Client: A cysteine stands out at this site, on a strand between a valine and a lysine. The protein is a DUF2147 domain-containing protein from Lichenibacterium ramalinae.

The target sequence is: MPCPRSLISGLVLSTVWFGSCAAGTAGAEGVWTREDGAGSVRIARCGDALCGHIVWLRDAAGPGRMGDRVFYDMKASAADRWSGSAHNPEDGRDYAGTMVLAGDRLVTEGCALGGLVCKTVRFLRRP

The starting minibinder is: MPTKKREESFKGKNFRLEVELKEYGDHYEVKVKIYEKDGDDLLFEKSLRYDFDKNKPDDPESPEKVIMKALEKVVKEYLKQN

Structure prediction before any mutation:
């Protein structure tokens, strides 16, 4: 049923319904922080693809370094999806990677061993 | 008594993986469990021991690298049997 007018609170925020069309967050570009708080990456264009570099780490003594490229050759396969490669400095491996944008969330999946095993990493957009 | 414990989950096409790594003073012990994708049935389980390099006792291989080695070995062994 449509939103009844009897919800008088300004929080009825029927405008939030239009906000869910925040597909106008246009792309995966920007700064993203891992949900576990371990670090942040900046995603930006590199040629006709997207790349991602570490811009913050909670544990500066770990194997990752500021500026490390952790996503590369991420090419669009749809408006909200990219496929390419990921590099994990902690294990030194490259993964076949995907990114799926959902509003202020970026869900990535990296697969190794010829696609036999995969790991999901979730990010939240930073302003 | 391990000094450090780490658990991680992975998934494959037709299975889920649970990995437990325990760090001791001179080795890692890694247990890999393979479960049915959509259930709780354990399909395969193996524990592996990874000794630290005796020439570099204060610089052990990272837990992340050891986990991936263990995954590769156990998953490939499981798939060869099936």
């Amino acid at each position: 049923m449509p939103c009844p007018r009897s919800l008088i609170s300004g929080l009825v925020l029927s405008t939030v319904w239009f906000g869910s069309c925040a597909a106008g967050t246009a792309g995966a570009e920007g700064v993203w922080t891992r949900e576990d708080g371990a670090g942040s990456v900046r995603i930006a264009r590199c040629g006709d693809a997207l790349c991602g570099h570490i811009v913050w780490l909670r544990d500066a003594a770990g194997p990752g370094r500021m500026g490390d490229r952790v996503f590369y050759d991420m090419k669009a396969s749809a408006a909200d999806r990219w496929s390419g490669s990921a590099h994990n400095p902690e294990d030194g491996r490259d993964y076949a990677g995907t990114m799926v944008l959902a509003g202020d969330r970026l869900v990535t999946e990296g697969c190794a061993l010829g696609g036999l095993v995969c790991k999901t990493v979730r990010f939240l957009r930073r302003p | 008594m391990p000094t450090k414990k780490r658990e991680e989950s992975f998934k494959g096409k037709n299975f889920r993986l649970e990995v437990e790594l325990k760090e001791y003073g001179d080795h890692y012990e890694v247990k890999v469990k393979i479960y049915e994708k959509d259930g709780d049935d354990l399909l395969f389980e193996k524990s592996l021991r990874y000794d630290f390099d005796k020439n570099k006792p204060d610089d052990p291989e990272s837990p992340e690298k050891v986990i991936m080695k263990a995954l590769e070995k156990v998953v490939k062994e499981y798939l060869k049997q099936n």

Consultant: That is target Cys118. In the starting model, the binder's first strand pairs with it, while the binder's helix lies across target Glu90, Asp91, Arg93 and Leu113. All structures and binding effects here are computed and await experimental confirmation. Each mutant is compared with the reference, the best design so far.

Client: Tell me whether p.Lys4Phe + p.Lys65Glu + p.Met68Glu leaves binding better or worse. Binder Lys4 has no steady contact, Lys65 rests on target Asp91, and Met68 on Asp91 and Arg93.

Consultant: Much worse, by prediction, with no reliable pose. Two new carboxylates near Asp91 could repel it, though no substitution is isolated.

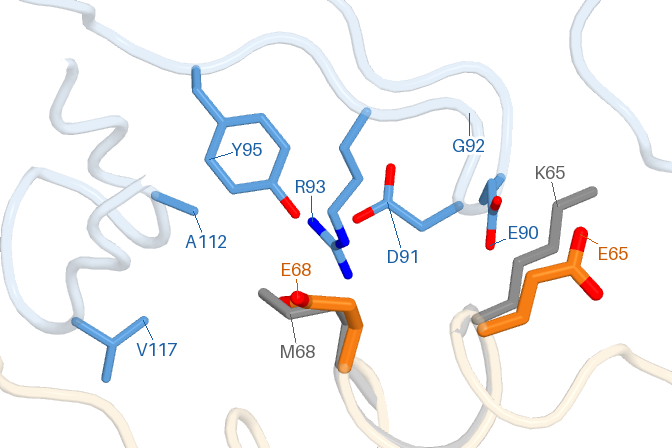
Binder p.Met68Glu + p.Lys65Glu overlaid on the reference pose near target Asp91 and Arg93, with old side chains gray, new ones orange and target residues blue. These views use one predicted model apiece and draw its polar contacts as dashes; the description keeps to bonds found in a majority of the models.

Client: Does p.Glu72Gln make the association less stable? Binder Glu72 forms a salt bridge with target Arg93 and touches Leu113.

Consultant: Yes, predicted stability falls, and the binder's placement becomes uncertain. Glutamine keeps the size but drops the charge, so the ion pair probably matters here.

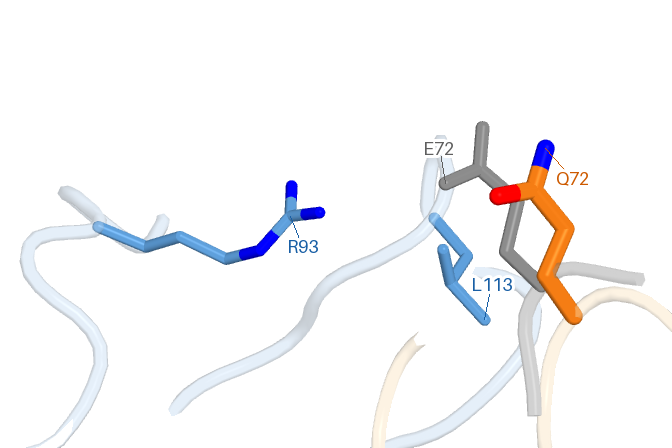
Binder p.Glu72Gln beside target Arg93 and Leu113.

Client: In which direction does p.Glu8Trp push binding? Binder Glu8 forms a salt bridge with target Lys119.

Consultant: Sharply downward in the model, which finds no convincing pose. Tryptophan cannot replace the charge pairing, and its bulk may fit poorly.

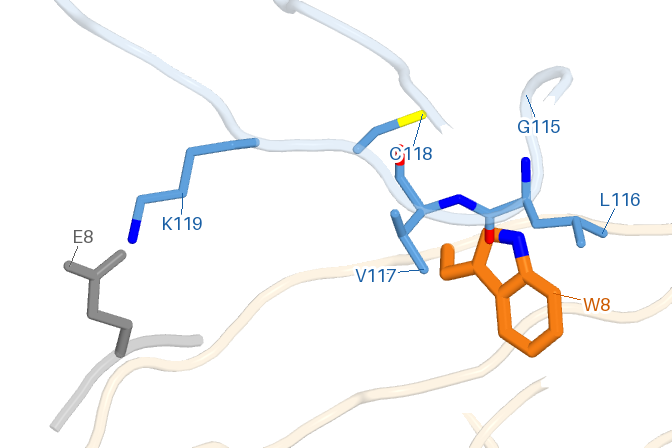
Binder p.Glu8Trp overlaid on the reference pose near target Cys118 and Lys119.

Client: What's the effect of p.Phe10Asp + p.Lys13Leu + p.Glu72Ala? Binder Phe10 lies against target Lys119, Lys13 grazes Leu116, and Glu72 pairs with Arg93.

Consultant: Negative, and strongly so in the prediction. No dependable pose remains. Losing both an aromatic ring and a salt bridge could explain it, but their shares are unknown.

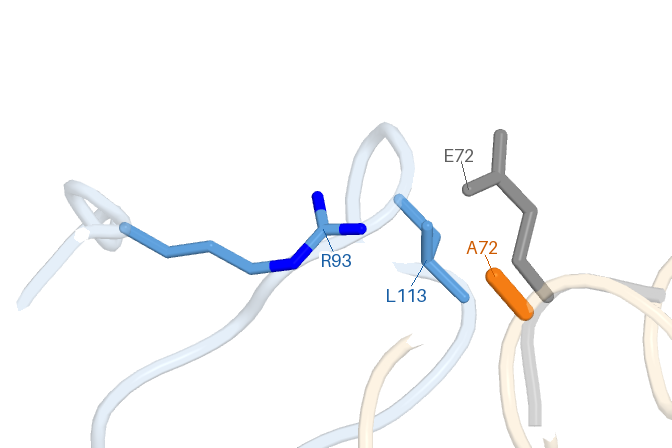
Binder p.Glu72Ala overlaid on the reference pose near target Arg93 and Leu113.

Client: Tell me whether p.Arg6Ala + p.Ser9Glu + p.Leu71Phe affects binding. These binder residues only brush target Glu90, Lys119 and Leu113, respectively.

Consultant: It seems to: predicted binding weakens greatly, and the pose is unresolved. Such light contacts don't explain so large a loss.

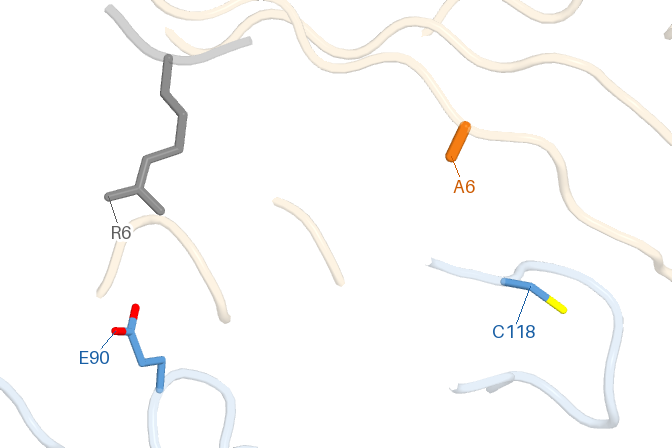
Binder p.Arg6Ala overlaid on the reference pose near target Glu90 and Cys118.

Client: Could p.Phe10Gln + p.Leu17Thr + p.Glu64Asp cost the binder some grip? Its Phe10 meets target Lys119, Leu17 meets Val117, and Glu64 presses against the like-charged Glu90 and Asp91.

Consultant: Yes, the modelled grip loosens badly, leaving no trustworthy pose. Two hydrophobic side chains turn polar while the charge conflict remains, which may together undermine the interface.

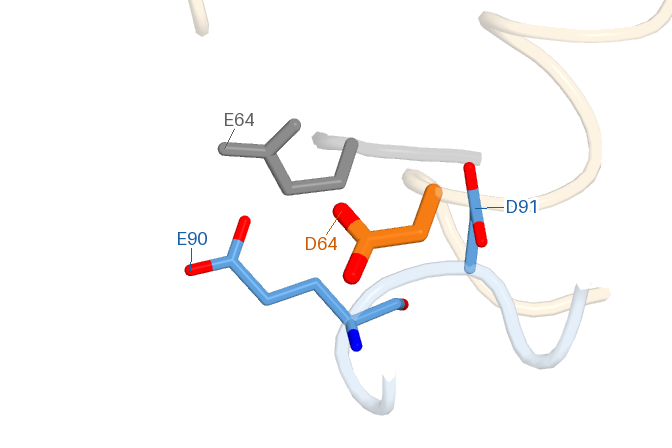
Binder p.Glu64Asp beside target Glu90 and Asp91.

Client: Is binding better or worse with p.Phe10Ala + p.Gly12Tyr + p.Leu71Glu? Binder Phe10 leans on target Lys119, Gly12 skims Leu116, and Leu71 skims Leu113.

Consultant: Far worse, as computed, and the binder has no clear placement. Every mutant lacking Phe10 fares poorly, suggesting the ring matters, but each carries other substitutions. Here, a charge near Leu113 could also hurt.

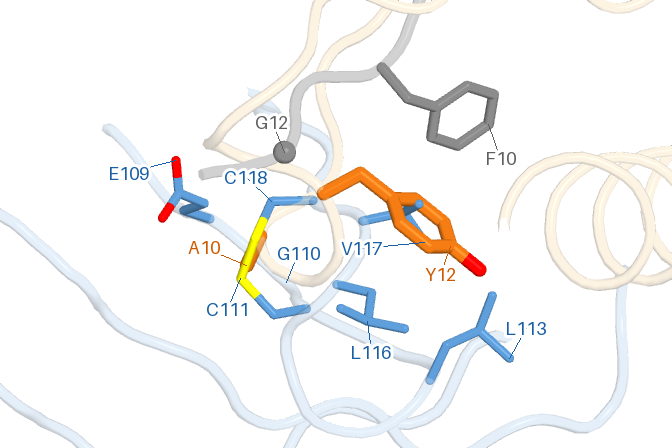
Binder p.Phe10Ala + p.Gly12Tyr overlaid on the reference pose near target Leu116, Val117 and Cys118.

Client: Does p.Met68Arg destabilize the association? Binder Met68 sits against target Asp91 and Arg93.

Consultant: Yes, the association is predicted to be less stable, with an uncertain pose. Arginine might pair with Asp91, but it would also face Arg93. With glutamate here also appearing in a weaker mutant, I suspect an uncharged side chain fits best.

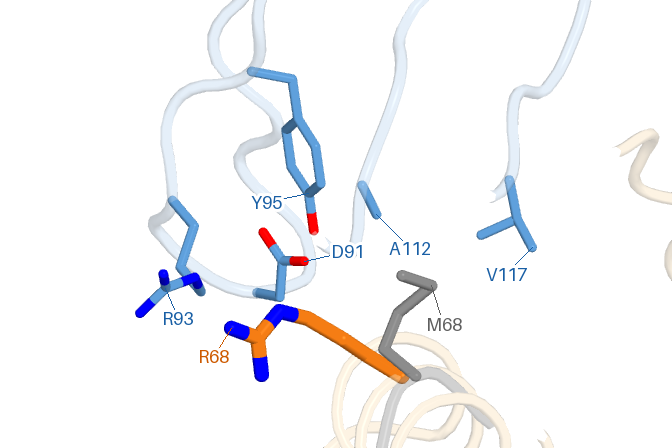
Binder p.Met68Arg near target Asp91, Arg93 and Tyr95.

Client: Which way does p.Lys65Ala push binding? Binder Lys65 rests on target Asp91.

Consultant: Nowhere; predicted binding stays about level. Alanine still touches Asp91, so the positive charge appears dispensable. The starting design remains the reference.

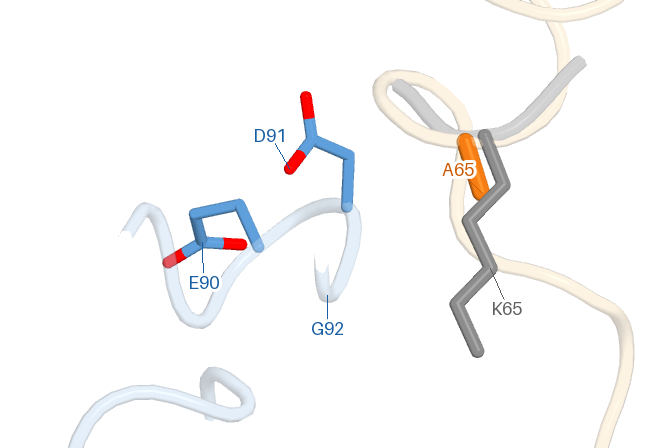
Binder p.Lys65Ala beside target Glu90 and Asp91.

Client: What does p.Lys11His do to binding? Binder Lys11 makes a backbone-to-backbone hydrogen bond with target Cys118.

Consultant: Positive, and the predicted gain is large. His11 keeps that bond, adds hydrogen bonds to target Glu109 and the Cys118 backbone, and nestles against Cys118 and Lys119. Binder Phe10 also reaches target Val117, although the salt bridge from Glu72 to Arg93 drops out. A compact ring that can donate and accept hydrogen bonds probably suits this polar spot. This mutant becomes the reference.

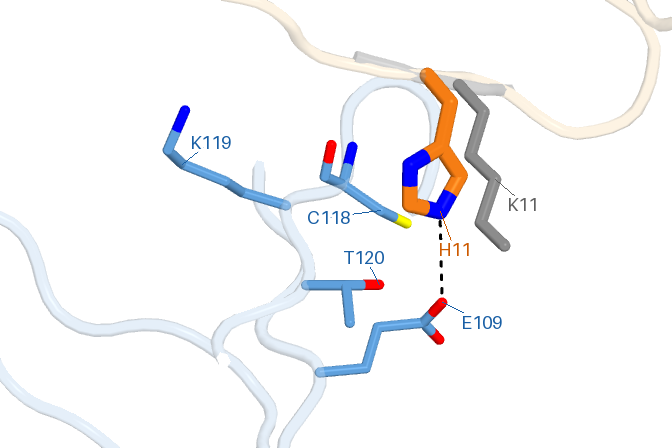
Binder p.Lys11His among target Glu109, Cys118, Lys119 and Thr120.

Client: Does p.Leu17Tyr affect binding? Binder Leu17, on the second strand, contacts target Val117.

Consultant: It seems to: modelled binding improves. Tyr17 still covers Val117 and adds a hydrogen bond to the backbone of target Leu116, while binder Met68 loses a contact with Leu113. Tyrosine likely helps by offering both a nonpolar ring and a hydroxyl. The reference now carries His11 and Tyr17.

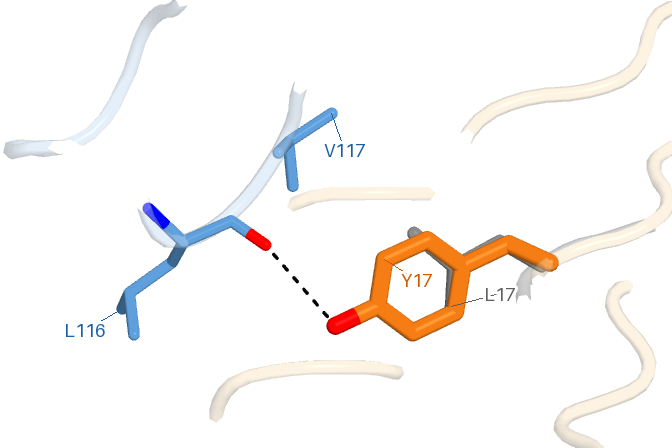
Binder p.Leu17Tyr beside target Leu116 and Val117.

Client: Could p.His11Leu cost some grip? Binder His11 hydrogen-bonds to target Glu109, pairs backbones with Cys118, and lies against both and Lys119.

Consultant: Yes, the predicted grip loosens greatly. Leu11 keeps only the backbone pairing. Binder Phe10 also leaves Val117, and Tyr17 loses its bond to Leu116. Since lysine and leucine both make the backbone bond, histidine's advantage seems to lie in its polar ring, which may steady the neighboring contacts too. His11 stays.

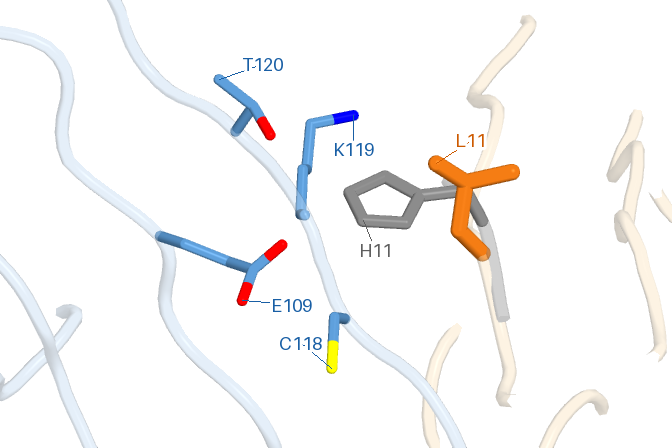
Binder p.His11Leu among target Glu109, Cys118, Lys119 and Thr120.

Client: Tell me whether p.Lys56Asp + p.Lys65Ala + p.Lys80Ala leaves binding better or worse. Binder Lys65 touches target Asp91; the other two have no lasting contact.

Consultant: Better, by prediction, and all three enter the reference. Ala65 still touches Asp91, while Asp56 and Ala80 make no steady contact. Binder Val75 gains target Val117 and Lys76 gains Leu113, though Phe10 loses Val117. The helix may settle differently, but the contacts don't reveal which substitution is responsible, and p.Lys65Ala alone looks neutral in the starting design.

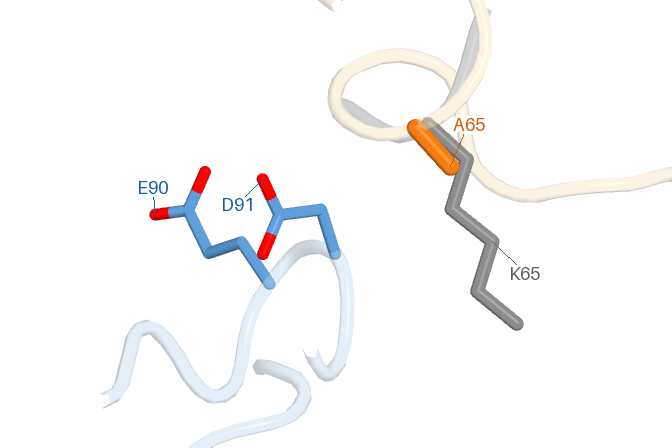
Binder p.Lys65Ala next to target Glu90 and Asp91.

Client: Does p.Asp58Lys + p.Glu64Met + p.Gln81Leu make the association less stable? Only binder Glu64 steadily touches the target, at the acidic Glu90 and Asp91.

Consultant: No, computed stability is about the same, so the reference stands. Met64 touches both residues without the like-charge conflict, and Lys58 and Leu81 make no steady contact. Any benefit from removing that conflict could be small or masked.

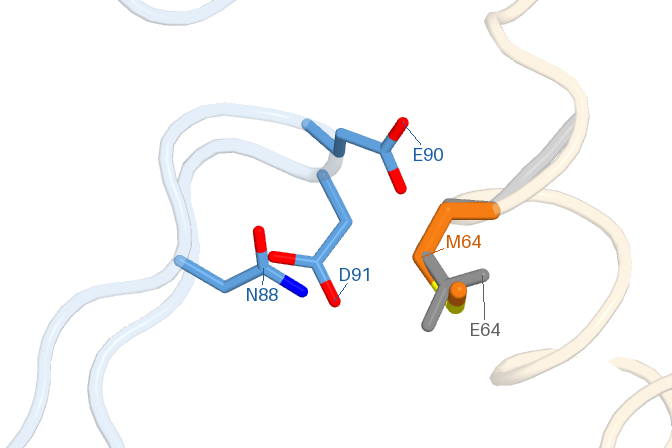
Binder p.Glu64Met near target Asn88, Glu90 and Asp91.

Client: In which direction does p.Ser62Pro push binding? Binder Ser62, in a loop, hydrogen-bonds to the backbone of target Glu90.

Consultant: Neither way; predicted binding roughly stays put. Proline gives up that bond and merely grazes Glu90, so the bond probably contributes little. The reference keeps serine.

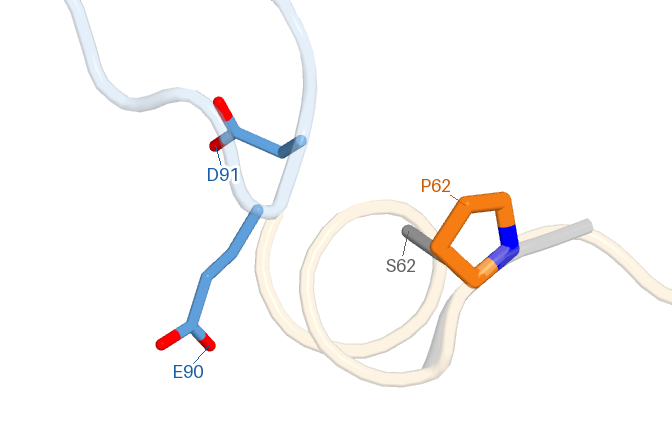
Binder p.Ser62Pro beside target Glu90 and Asp91.

Client: What's the effect of p.Glu64Met alone? Binder Glu64 still sits against target Glu90 and Asp91.

Consultant: Neutral, in the model. Methionine keeps both contacts, while binder His11 stops packing against target Glu109. The nearby like charges seem to cost little, perhaps because water screens them. Glu64 stays.

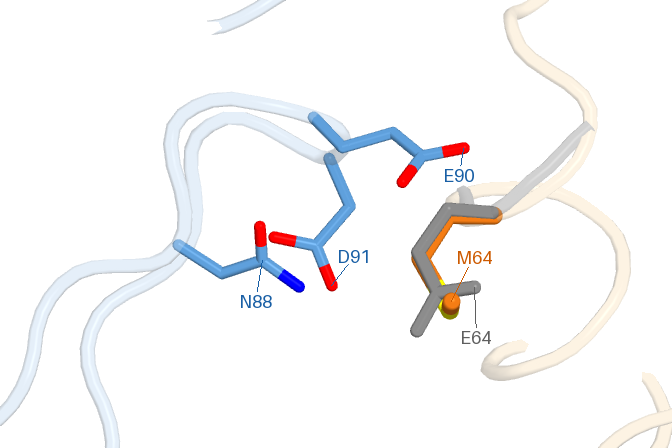
Binder p.Glu64Met with target Asn88, Glu90 and Asp91.

Client: Which design is best overall?

Consultant: The one carrying p.Lys11His + p.Leu17Tyr + p.Lys56Asp + p.Lys65Ala + p.Lys80Ala. It is predicted to bind far better than the start, with a confidently modelled interface.

Its sequence is: MPTKKREESFHGKNFRYEVELKEYGDHYEVKVKIYEKDGDDLLFEKSLRYDFDKNDPDDPESPEAVIMKALEKVVKEYLAQN

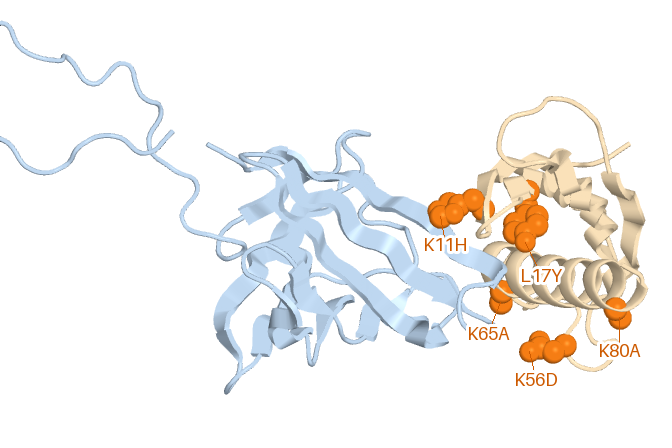
The final complex, with the target pale blue, the binder pale orange and side chains that differ from the start as orange spheres.

Client: So what does this target want from a binder?

Consultant: The predictions favor a strand paired with target Cys118, carrying histidine at binder position 11, which in the final model hydrogen-bonds to target Glu109 and Thr120. Beside it, they favor tyrosine at 17, covering Val117 and bonding to the Leu116 backbone. Phe10, against Cys118 and Lys119, looks worth keeping, though it is never changed alone.

They also favor acidic residues at binder positions 8 and 72, facing target Lys119 and Arg93; both salt bridges appear in the final model, along with one from binder Arg6 to Glu90. The helix supplies nonpolar contacts: Met68 on target Tyr95, Leu71 and Val75 on Val117, and Leu79 on Leu116. Binder positions 62, 64 and 65 tolerate proline, methionine and alanine, respectively.

The predictions argue against leucine at 11, tryptophan at 8, neutralizing 72, and arginine at 68. More tentatively, avoid adding acids at 65 and 68, near target Asp91.